# Antibody mutations against a Leptospira DUF4505 protein

The target is a DUF4505 domain-containing protein from Leptospira: MRQRRTYFYQLDGRGRLYHDFSELKDPEFLDFFIARIRKNDTGEHSEFPYLSVCNGEWNFILPATTIFIFRKLENEKLFYSPGLAVPFQPENLITFRESLAHPAPLGEYGCISIDLVLELSKQILQKNEGLFFLHNGLEFPILKNDMSIPDLI

The starting Fv, with heavy (HC) and light (LC) chains each numbered sequentially: VH: EVQLVQSGAEVKKPGESLKISCKGSGYTFTDYIMGWVRQMPGKGLEWMGMIDPVNSAIRYSPSFQGQVTISADKSITTAYLQWSSLKASDTAMYYCARIMFGVSTHFVDPWGQGTLVTVSS VL: DIVMTQTPLSSPVTLGQPASISCRSSQSLLFHGDSHLLSWLQQRPGQPPRLLIYKASTRASGVPDRFSGSGAGTDFTLKISRVEAEDVGVYYCMQVLQSPLTFGGGTKVEIK

Predicted structure:
């Protein structure tokens, strides 16, 4: 019986993926790796909530915030990897820590990276009834995170 | 054992369409990327492009963009290379090959046996 | 695109003698850590390519130890310590660092 190869990764709050002190930057590898992320249901290494299964390898991932992190908004799409995106849903923005969160794959919410939220903050309006996001001439309430994102950290 | 088995040789005329196949077995098809390589008669190897079967994301080599279509059907563990209108210059051997994108290394292994496509009037 | 330049084009060799094939890339093939993402392929007459060496110096499973790879950065070498009749064919270097993946022009090894 061959021993399955197993690796361990850290994902920081800016969406940078690290293995063995080295940041993985290749866009095609990142898209390949991130496309295979799923919840850790293996019964092994329970301190790592997620893994990516690729090349017959189990790659356990410990995120600092959320497992999907949005780093770019372009053409009405939020990108959580160089080439992977979801449709932008401004009506579903919620607050999350010092940032915002948005629906992501796996039925999860993804944190908007600090760099991206600084750009988007120019479109945030504060009113008496709360925060609103201005998009294409429309105002969308930014909902409070009242248990929509599990307390992972 | 890991195997890539390609469809049989084809003899075609210019202007005809063609779809050739590459079936993977002995491994989890969606764990790896599949690539396509052209070898013109008496010439070297040329990278055509690749597909990630988990989400059907495709990256073409620039010289093949718009010239061919790469696709996959993960339910039958098969990748495809297809032409809408063949040219005589498409006469070549075509290989599929599995790509490992690992954390410490990348490599291309195994290779299919090849599909010879002959396009002549 | 990363251009791969391979020399010589042809390497006629007496049986049992060594062969050496050079490959140069237009940019460094260094991957994170000390890995260099350079592969060597063998194509015997009438056969598909076969992986010989990956990560510049690691032999693929089932490859005889007379094949060795070396090099770093942009300069790489495949050596066959004692050429056998079954080693006749064309050898390609290939970079697997970034898309599009690219090949050297090939080196034909033949028995003199």
């Amino acid at each position: 019986m061959r021993q399955r190869r197993t690796y361990f990764y850290q994902l920081d709050g800016r969406g940078r993926l690290y293995h063995d002190f080295s940041e993985l930057k290749d866009p095609e590898f990142l898209d390949f790796f991130i496309a295979r992320i799923r919840k850790n249901d293996t019964g092994e290494h329970s301190e790592f909530p997620y893994l990516s299964v690729c090349n017959g390898e189990w790659n356990f991932i410990l995120p600092a915030t959320t497992i999907f992190i949005f780093r770019k908004l372009e053409n009405e799409k939020l990108f959580y990897s160089p080439g992977l995106a979801v449709p932008f849903q401004p009506e579903n923005l919620i607050t999350f820590r010092e940032s915002l969160a948005h629906p992501a794959p796996l039925g999860e919410y993804g944190c908007i990276s600090i760099d991206l939220v600084l750009e988007l903050s120019k479109q945030i309006l504060q009113k008496n009834e709360g925060l609103f996001f201005l998009h294409n001439g429309l105002e969308f309430p930014i909902l409070k995170n009242d248990m929509s994102i599990p307390d992972l950290i | 054992e890991v195997q890539l088995v390609q469809s049989g040789a084809e003899v075609k005329k210019p202007g005809e369409s063609l779809k050739i196949s590459c079936k993977g077995s002995g491994y989890t098809f969606t764990d790896y990327i599949m690539g396509w390589v052209r070898q013109m008669p008496g010439k070297g190897l040329e990278w055509m492009g690749m597909i990630d079967p988990v989400n059907s994301a495709i990256r073409y080599s620039p010289s093949f963009q718009g010239q061919v279509t790469i696709s996959a059907d993960k339910s039958i563990t098969t990748a495809y290379l297809q032409w809408s209108s063949l040219k005589a210059s498409d006469t070549a051997m075509y290989y599929c090959a599995r790509i490992m994108f690992g954390v410490s290394t990348h490599f291309v292994d195994p290779w299919g046996q090849g599909t010879l496509v002959t396009v002549s009037s | 695109d990363i251009v791969m330049t391979q020399t010589p084009l042809s390497s006629p060799v007496t049986l049992g003698q060594p062969a050496s094939i050079s490959c140069r890339s237009s940019q460094s093939l260094l991957f994170h850590g000390d890995s260099h993402l350079l592969s060597w392929l063998q194509q015997r007459p009438g056969q598909p390519p076969r992986l010989l060496i990956y990560k510049a110096s690691t032999r693929a499973s089932g490859v005889p130890d007379r094949f060795s790879g070396s090099g770093a950065g942009t300069d790489f070498t495949l050596k066959i310590s004692r050429v056998e009749a079954e080693d006749v064919g064309v050898y390609y270097c290939m970079q697997v660092l970034q898309s599009p993946l690219t090949f050297g022009g090939g080196t034909k090894v033949e028995i003199k």

All structures and binding effects described here are computed, not measured.

## The heavy-chain loops

HC p.Val103Leu + p.Ser104Asp, swapped into the starting design, greatly boosts predicted binding and is carried forward. In CDR-H3, Leu103 keeps valine's packing against target His19 and Leu24 and also reaches Phe29, plausibly filling this largely nonpolar patch better. HC 104 has no stable partner before or after, while HC His106 gains contacts with target Asp26 and Glu28. Neither mutation can be credited alone.

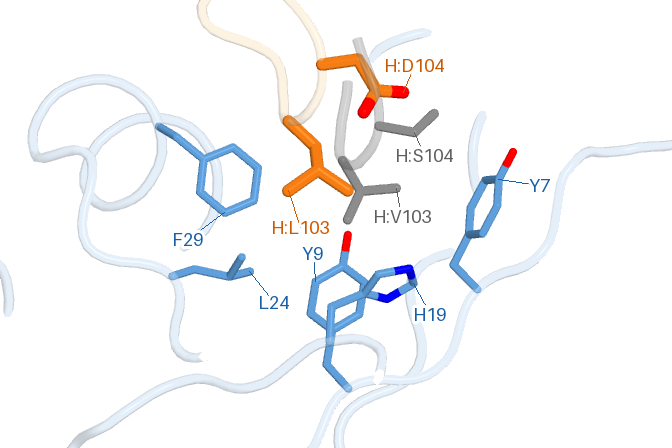
HC p.Val103Leu + p.Ser104Asp, old side chains gray and new orange, with target Tyr7, Tyr9, His19, Leu24 and Phe29 in blue. Throughout, dashed lines are the polar contacts of just the one model drawn; some don't hold up in repeat predictions, and the text doesn't count them.

Between the HC p.Ile33Leu + p.Gly102Val mutant and the best design so far, the better predicted binder is by far the latter. Beforehand, HC Ile33 rests against target Phe32 and HC Gly102 grazes target Phe29. The mutant cannot be placed reliably, so its contacts offer no explanation.

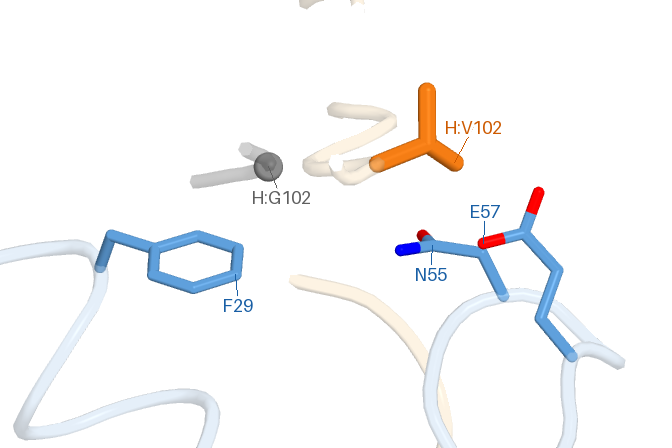
HC p.Gly102Val with target Phe29, Asn55 and Glu57.

With HC p.Asp31Thr + p.Gly102Asn, the antibody is predicted to bind much more loosely. HC Asp31, in CDR-H1, lies against target Cys54 and hydrogen-bonds to the Gly56 backbone. Losing that bond or glycine's flexibility could matter, but no trustworthy mutant complex emerges.

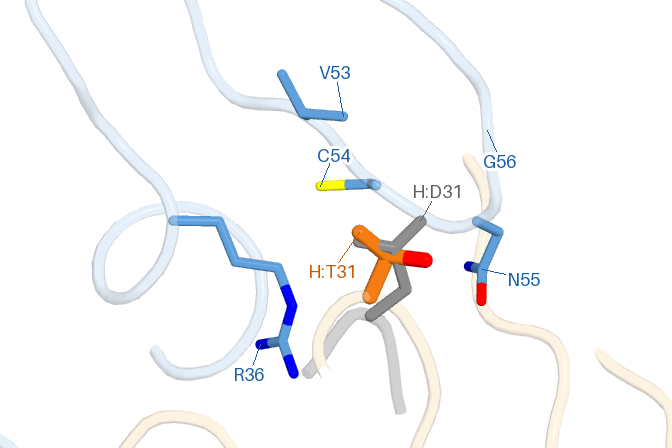
HC p.Asp31Thr with target Arg36 and Val53 through Gly56.

For HC p.Asp52Gly + p.Val54Asp + p.Arg59Tyr + LC p.Ser99Asn, estimated affinity is far below that of the best design so far. The mutations remove the CDR-H2 charges that pair with target Arg36 and Glu28, put an acid where valine meets target Ala35 and Arg36, and replace a serine bonded to Glu28. Lost charge pairing is a plausible cause, though the mutant's placement is uncertain.

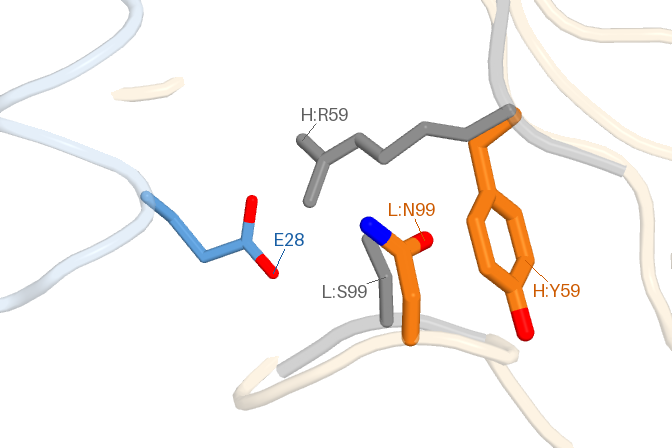
LC p.Ser99Asn + HC p.Arg59Tyr, overlaid on the earlier pose, with target Glu28.

HC p.Asp31Glu + p.Ile33Leu leaves the modelled hold on the target tighter, and both mutations are kept. One carbon longer than aspartate, HC Glu31 retains the target Cys54 and Gly56 contacts and adds a salt bridge to Arg4, packing against Val53 and a hydrogen bond to the Asn55 backbone. HC Leu33 meets target Phe32 as isoleucine does. Since leucine is acceptable here, suspicion for the second mutant falls on HC Val102.

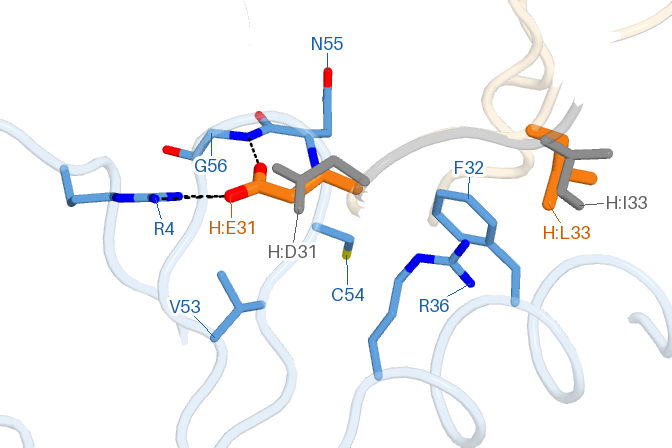
HC p.Asp31Glu + p.Ile33Leu with target Arg4, Phe32 and Val53 through Gly56.

## Around the target helix, Glu28 to Arg36

Introduced into the best design so far, HC p.Phe101Ile + LC p.Phe31Tyr hardly alters predicted binding and is not kept. HC Ile101 still meets target Phe32, trades Glu28 packing for Phe29, and gains a backbone hydrogen bond to Asn55. LC Tyr31 adds a hydrogen bond to its packing against target Asp26. Losses elsewhere, including HC Met100's contact with target Phe32, may offset these gains.

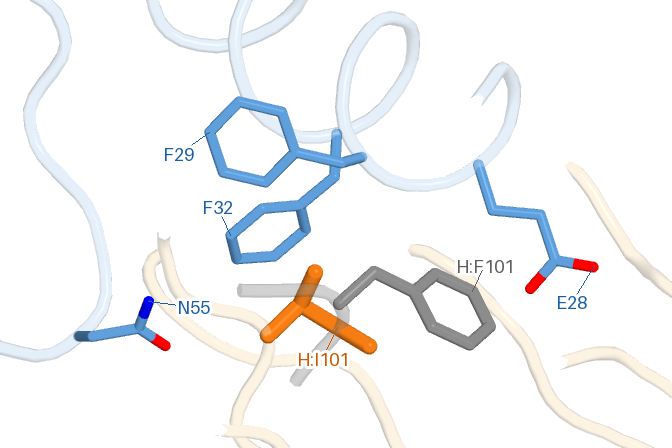
HC p.Phe101Ile with target Glu28, Phe29, Phe32 and Asn55.

Of HC p.Asp52Trp + p.Val54Leu + p.Arg59Tyr + p.Gly102Val and the best design so far, the predictions strongly prefer the latter. Bulky neutral rings replace the salt-bridge partners of target Arg36 and Glu28, and the suspect HC Val102 returns. Without a dependable structure, the possible causes remain entangled.

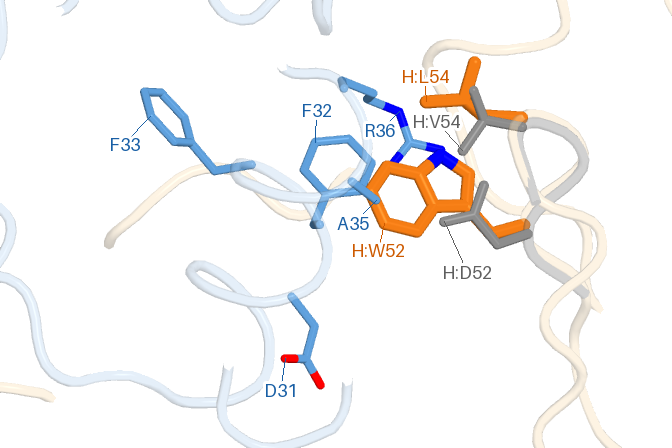
HC p.Asp52Trp + p.Val54Leu, overlaid on the earlier pose, with target Phe32, Ala35 and Arg36.

Carrying HC p.Gly102Ser + LC p.Phe31Tyr, the antibody is expected to bind much like the best design so far, which stays. HC Ser102 brushes target Phe29, as glycine does, along with Asn55 and Glu57, so this position apparently need not be glycine. LC Tyr31 again hydrogen-bonds to target Asp26 without net benefit, perhaps because the bond merely replaces one to water.

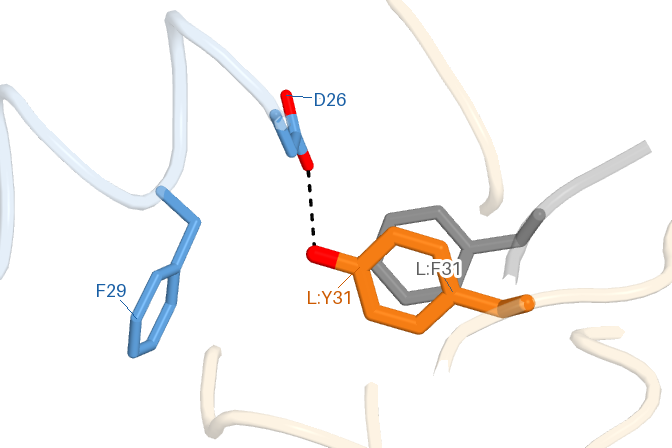
LC p.Phe31Tyr with target Asp26 and Phe29.

The affinity of the HC p.Glu31Asp + p.Leu33Met + p.Val54Phe + LC p.Thr58Asn mutant is estimated to be lower than that of the best design so far. Shortening HC 31 forfeits its salt bridge to target Arg4 and its grip on Val53 through Gly56. HC Met33 and Phe54 keep their predecessors' partners, and LC 58 has none either way. This points to HC 31 without isolating it.

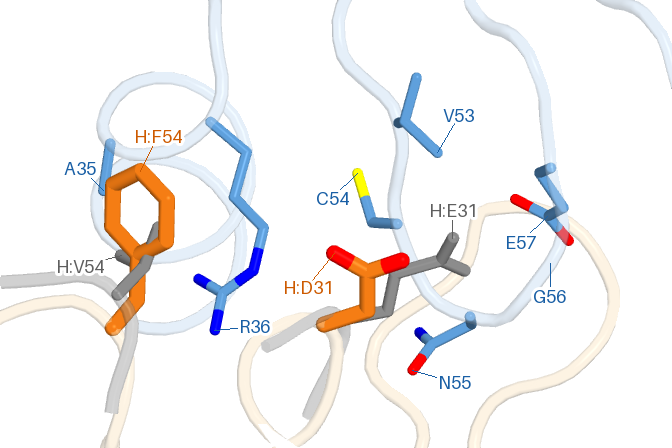
HC p.Glu31Asp + p.Val54Phe with target Ala35, Arg36 and Val53 through Glu57.

HC p.Phe101Lys + p.Gly102Met leaves the computed hold about as it was and is not adopted. HC Lys101 preserves packing against target Phe32 and turns the Glu28 contact into a salt bridge, while HC Met102 settles against target Asn55. The cost of stripping water from the charges may cancel the new attraction. Methionine's fit suggests that size alone is not the constraint at HC 102.

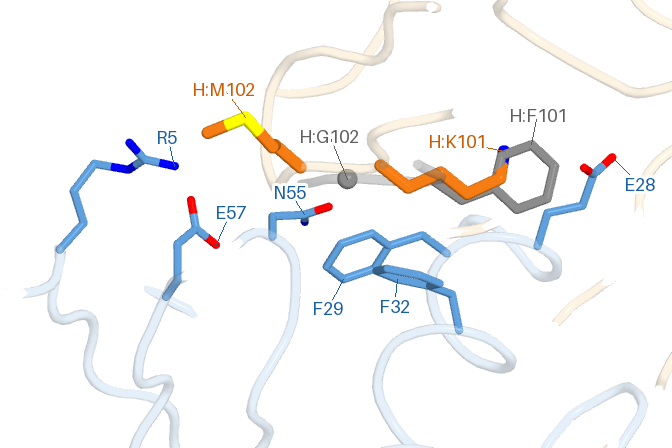
HC p.Phe101Lys + p.Gly102Met with target Glu28, Phe29, Phe32 and Asn55.

## CDR-H1 and the CDR3 loops

Placed in the best design so far, HC p.Thr30Tyr + p.Glu31Phe + p.Tyr32Gln + LC p.Ser99Asn severely impairs predicted binding. The antibody shifts, and the backbone hydrogen bond to target Arg36 passes from HC 30 to HC 31. Glutamate's network disappears, and HC Gln32 only skims target Asn55, where tyrosine both packs and hydrogen-bonds. LC Asn99 keeps serine's bonds to target Glu28, making CDR-H1 the likelier source of the loss.

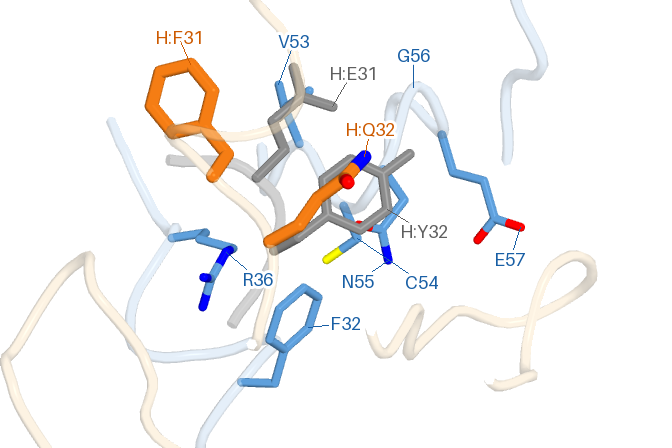
HC p.Glu31Phe + p.Tyr32Gln with target Phe32, Arg36 and Val53 through Glu57.

Comparing HC p.Leu33Glu + p.Asp52Tyr + p.Ile99Phe + LC p.Gln98Tyr with the best design so far, the mutant is much the poorer predicted binder. A charge replaces the leucine against target Phe32, target Arg36 loses its acidic partner, and two positions with marginal contact receive large rings. Each could be unfavorable, but no convincing complex shows which matters.

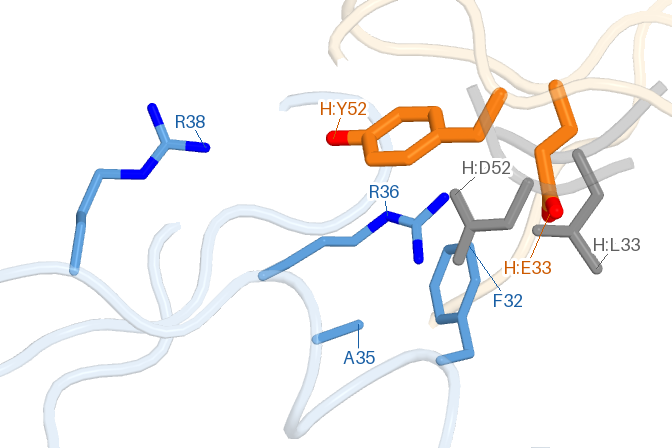
HC p.Asp52Tyr + p.Leu33Glu with target Phe32, Ala35, Arg36 and Arg38.

With HC p.Met100Ala + p.Phe101Leu + LC p.Gly33Lys + p.Leu101Tyr, the antibody is predicted to bind more tightly, and all four are carried forward. Two previously idle positions engage target acids: LC Lys33 forms a salt bridge with Asp20 and lies against Ser22, while LC Tyr101 hydrogen-bonds to Glu28. HC Ala100 keeps target Asn55 but releases Phe32. HC Leu101 stays against target Phe32, gives up Glu28 and gains a backbone hydrogen bond to Asn55. Better pairing with the acids is an appealing explanation, though the contributions are not separated.

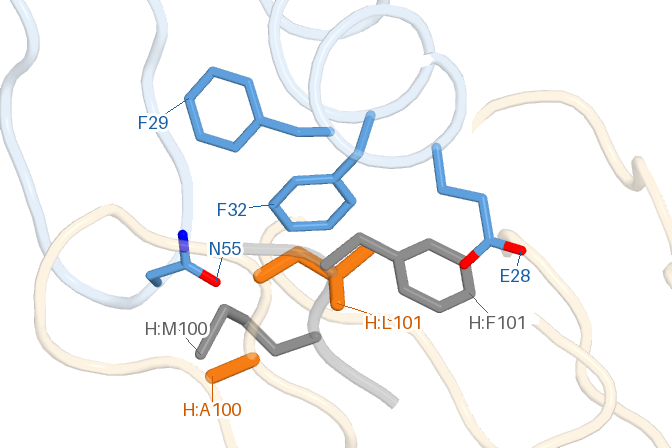
HC p.Met100Ala + p.Phe101Leu with target Glu28, Phe29, Phe32 and Asn55.

## The light-chain loops and target Phe32

For LC p.His32Arg + p.Leu97Ile, estimated affinity is close to that of the best design so far, which stays. LC Arg32 keeps histidine's packing against target Leu24 and exchanges Ser22 packing for a hydrogen bond, seemingly an even trade. LC 97 remains peripheral, near target Asp26.

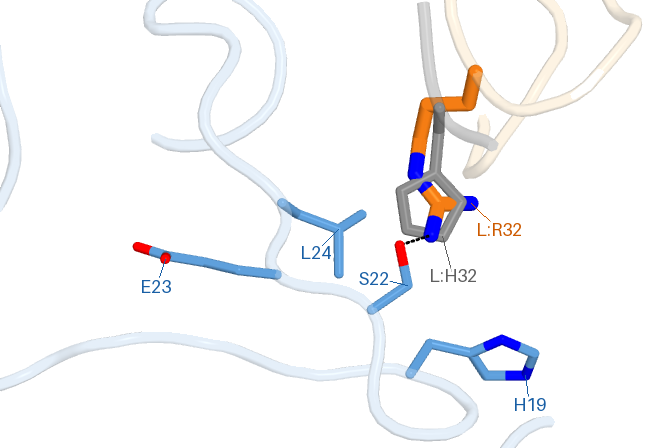
LC p.His32Arg with target His19, Ser22, Glu23 and Leu24.

HC p.Leu33Ala + LC p.Tyr101Leu leaves the predicted hold looser than in the best design so far. The short HC Ala33 scarcely reaches target Phe32, and LC Leu101 lacks the hydroxyl that bonds to target Glu28. Either loss, or both, could be responsible.

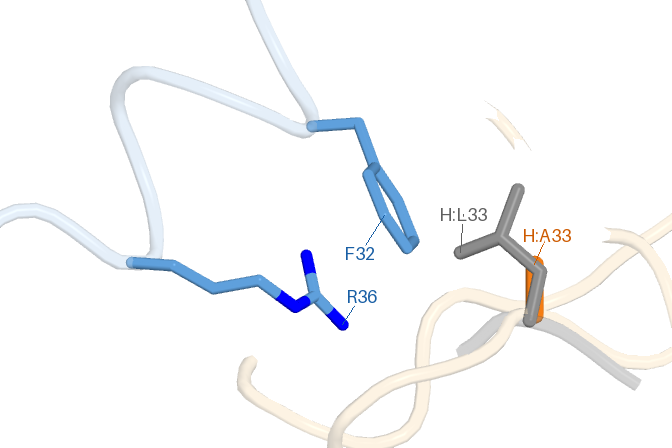
HC p.Leu33Ala with target Phe32 and Arg36.

## The whole interface

The best design overall combines HC p.Asp31Glu + p.Ile33Leu + p.Met100Ala + p.Phe101Leu + p.Val103Leu + p.Ser104Asp with LC p.Gly33Lys + p.Leu101Tyr. Its interface is confidently modelled, and it is predicted to bind far better than the start.

Its sequence: VH: EVQLVQSGAEVKKPGESLKISCKGSGYTFTEYLMGWVRQMPGKGLEWMGMIDPVNSAIRYSPSFQGQVTISADKSITTAYLQWSSLKASDTAMYYCARIALGLDTHFVDPWGQGTLVTVSS VL: DIVMTQTPLSSPVTLGQPASISCRSSQSLLFHKDSHLLSWLQQRPGQPPRLLIYKASTRASGVPDRFSGSGAGTDFTLKISRVEAEDVGVYYCMQVLQSPYTFGGGTKVEIK

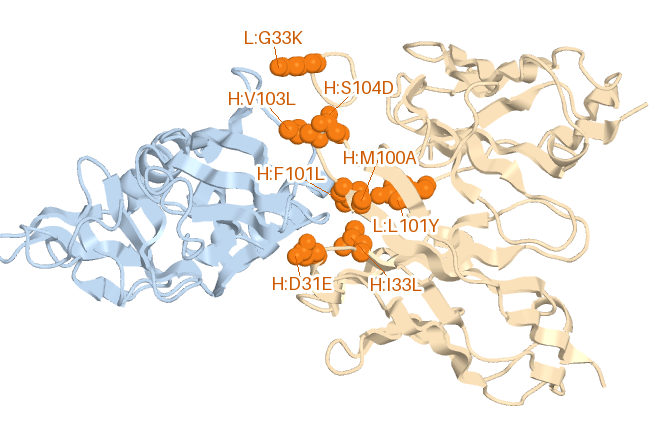
The final complex, target pale blue and antibody pale orange, with side chains that differ from the start as orange spheres.

The predictions favor nonpolar packing at two sites: leucines at HC 33 and 101 against target Phe32, and at HC 103 against target Tyr7, Tyr9, His19 and Leu24. HC 101 also tolerates other side chains that reach Phe32. Along target Val53 through Gly56, they favor the reach and hydrogen bonding of HC Glu31 and Tyr32.

They also favor partners for the target's charges: HC Asp52 for Arg36, HC Arg59 for Asp31 or Glu28, LC Lys33 for Asp20, and the hydroxyls of LC Ser99 and Tyr101 for Glu28.

Judging from combined mutations, they disfavor removing the CDR-H2 charges, replacing HC Glu31 with a shorter or aromatic residue, making HC 33 tiny or acidic, and putting valine or asparagine at HC 102.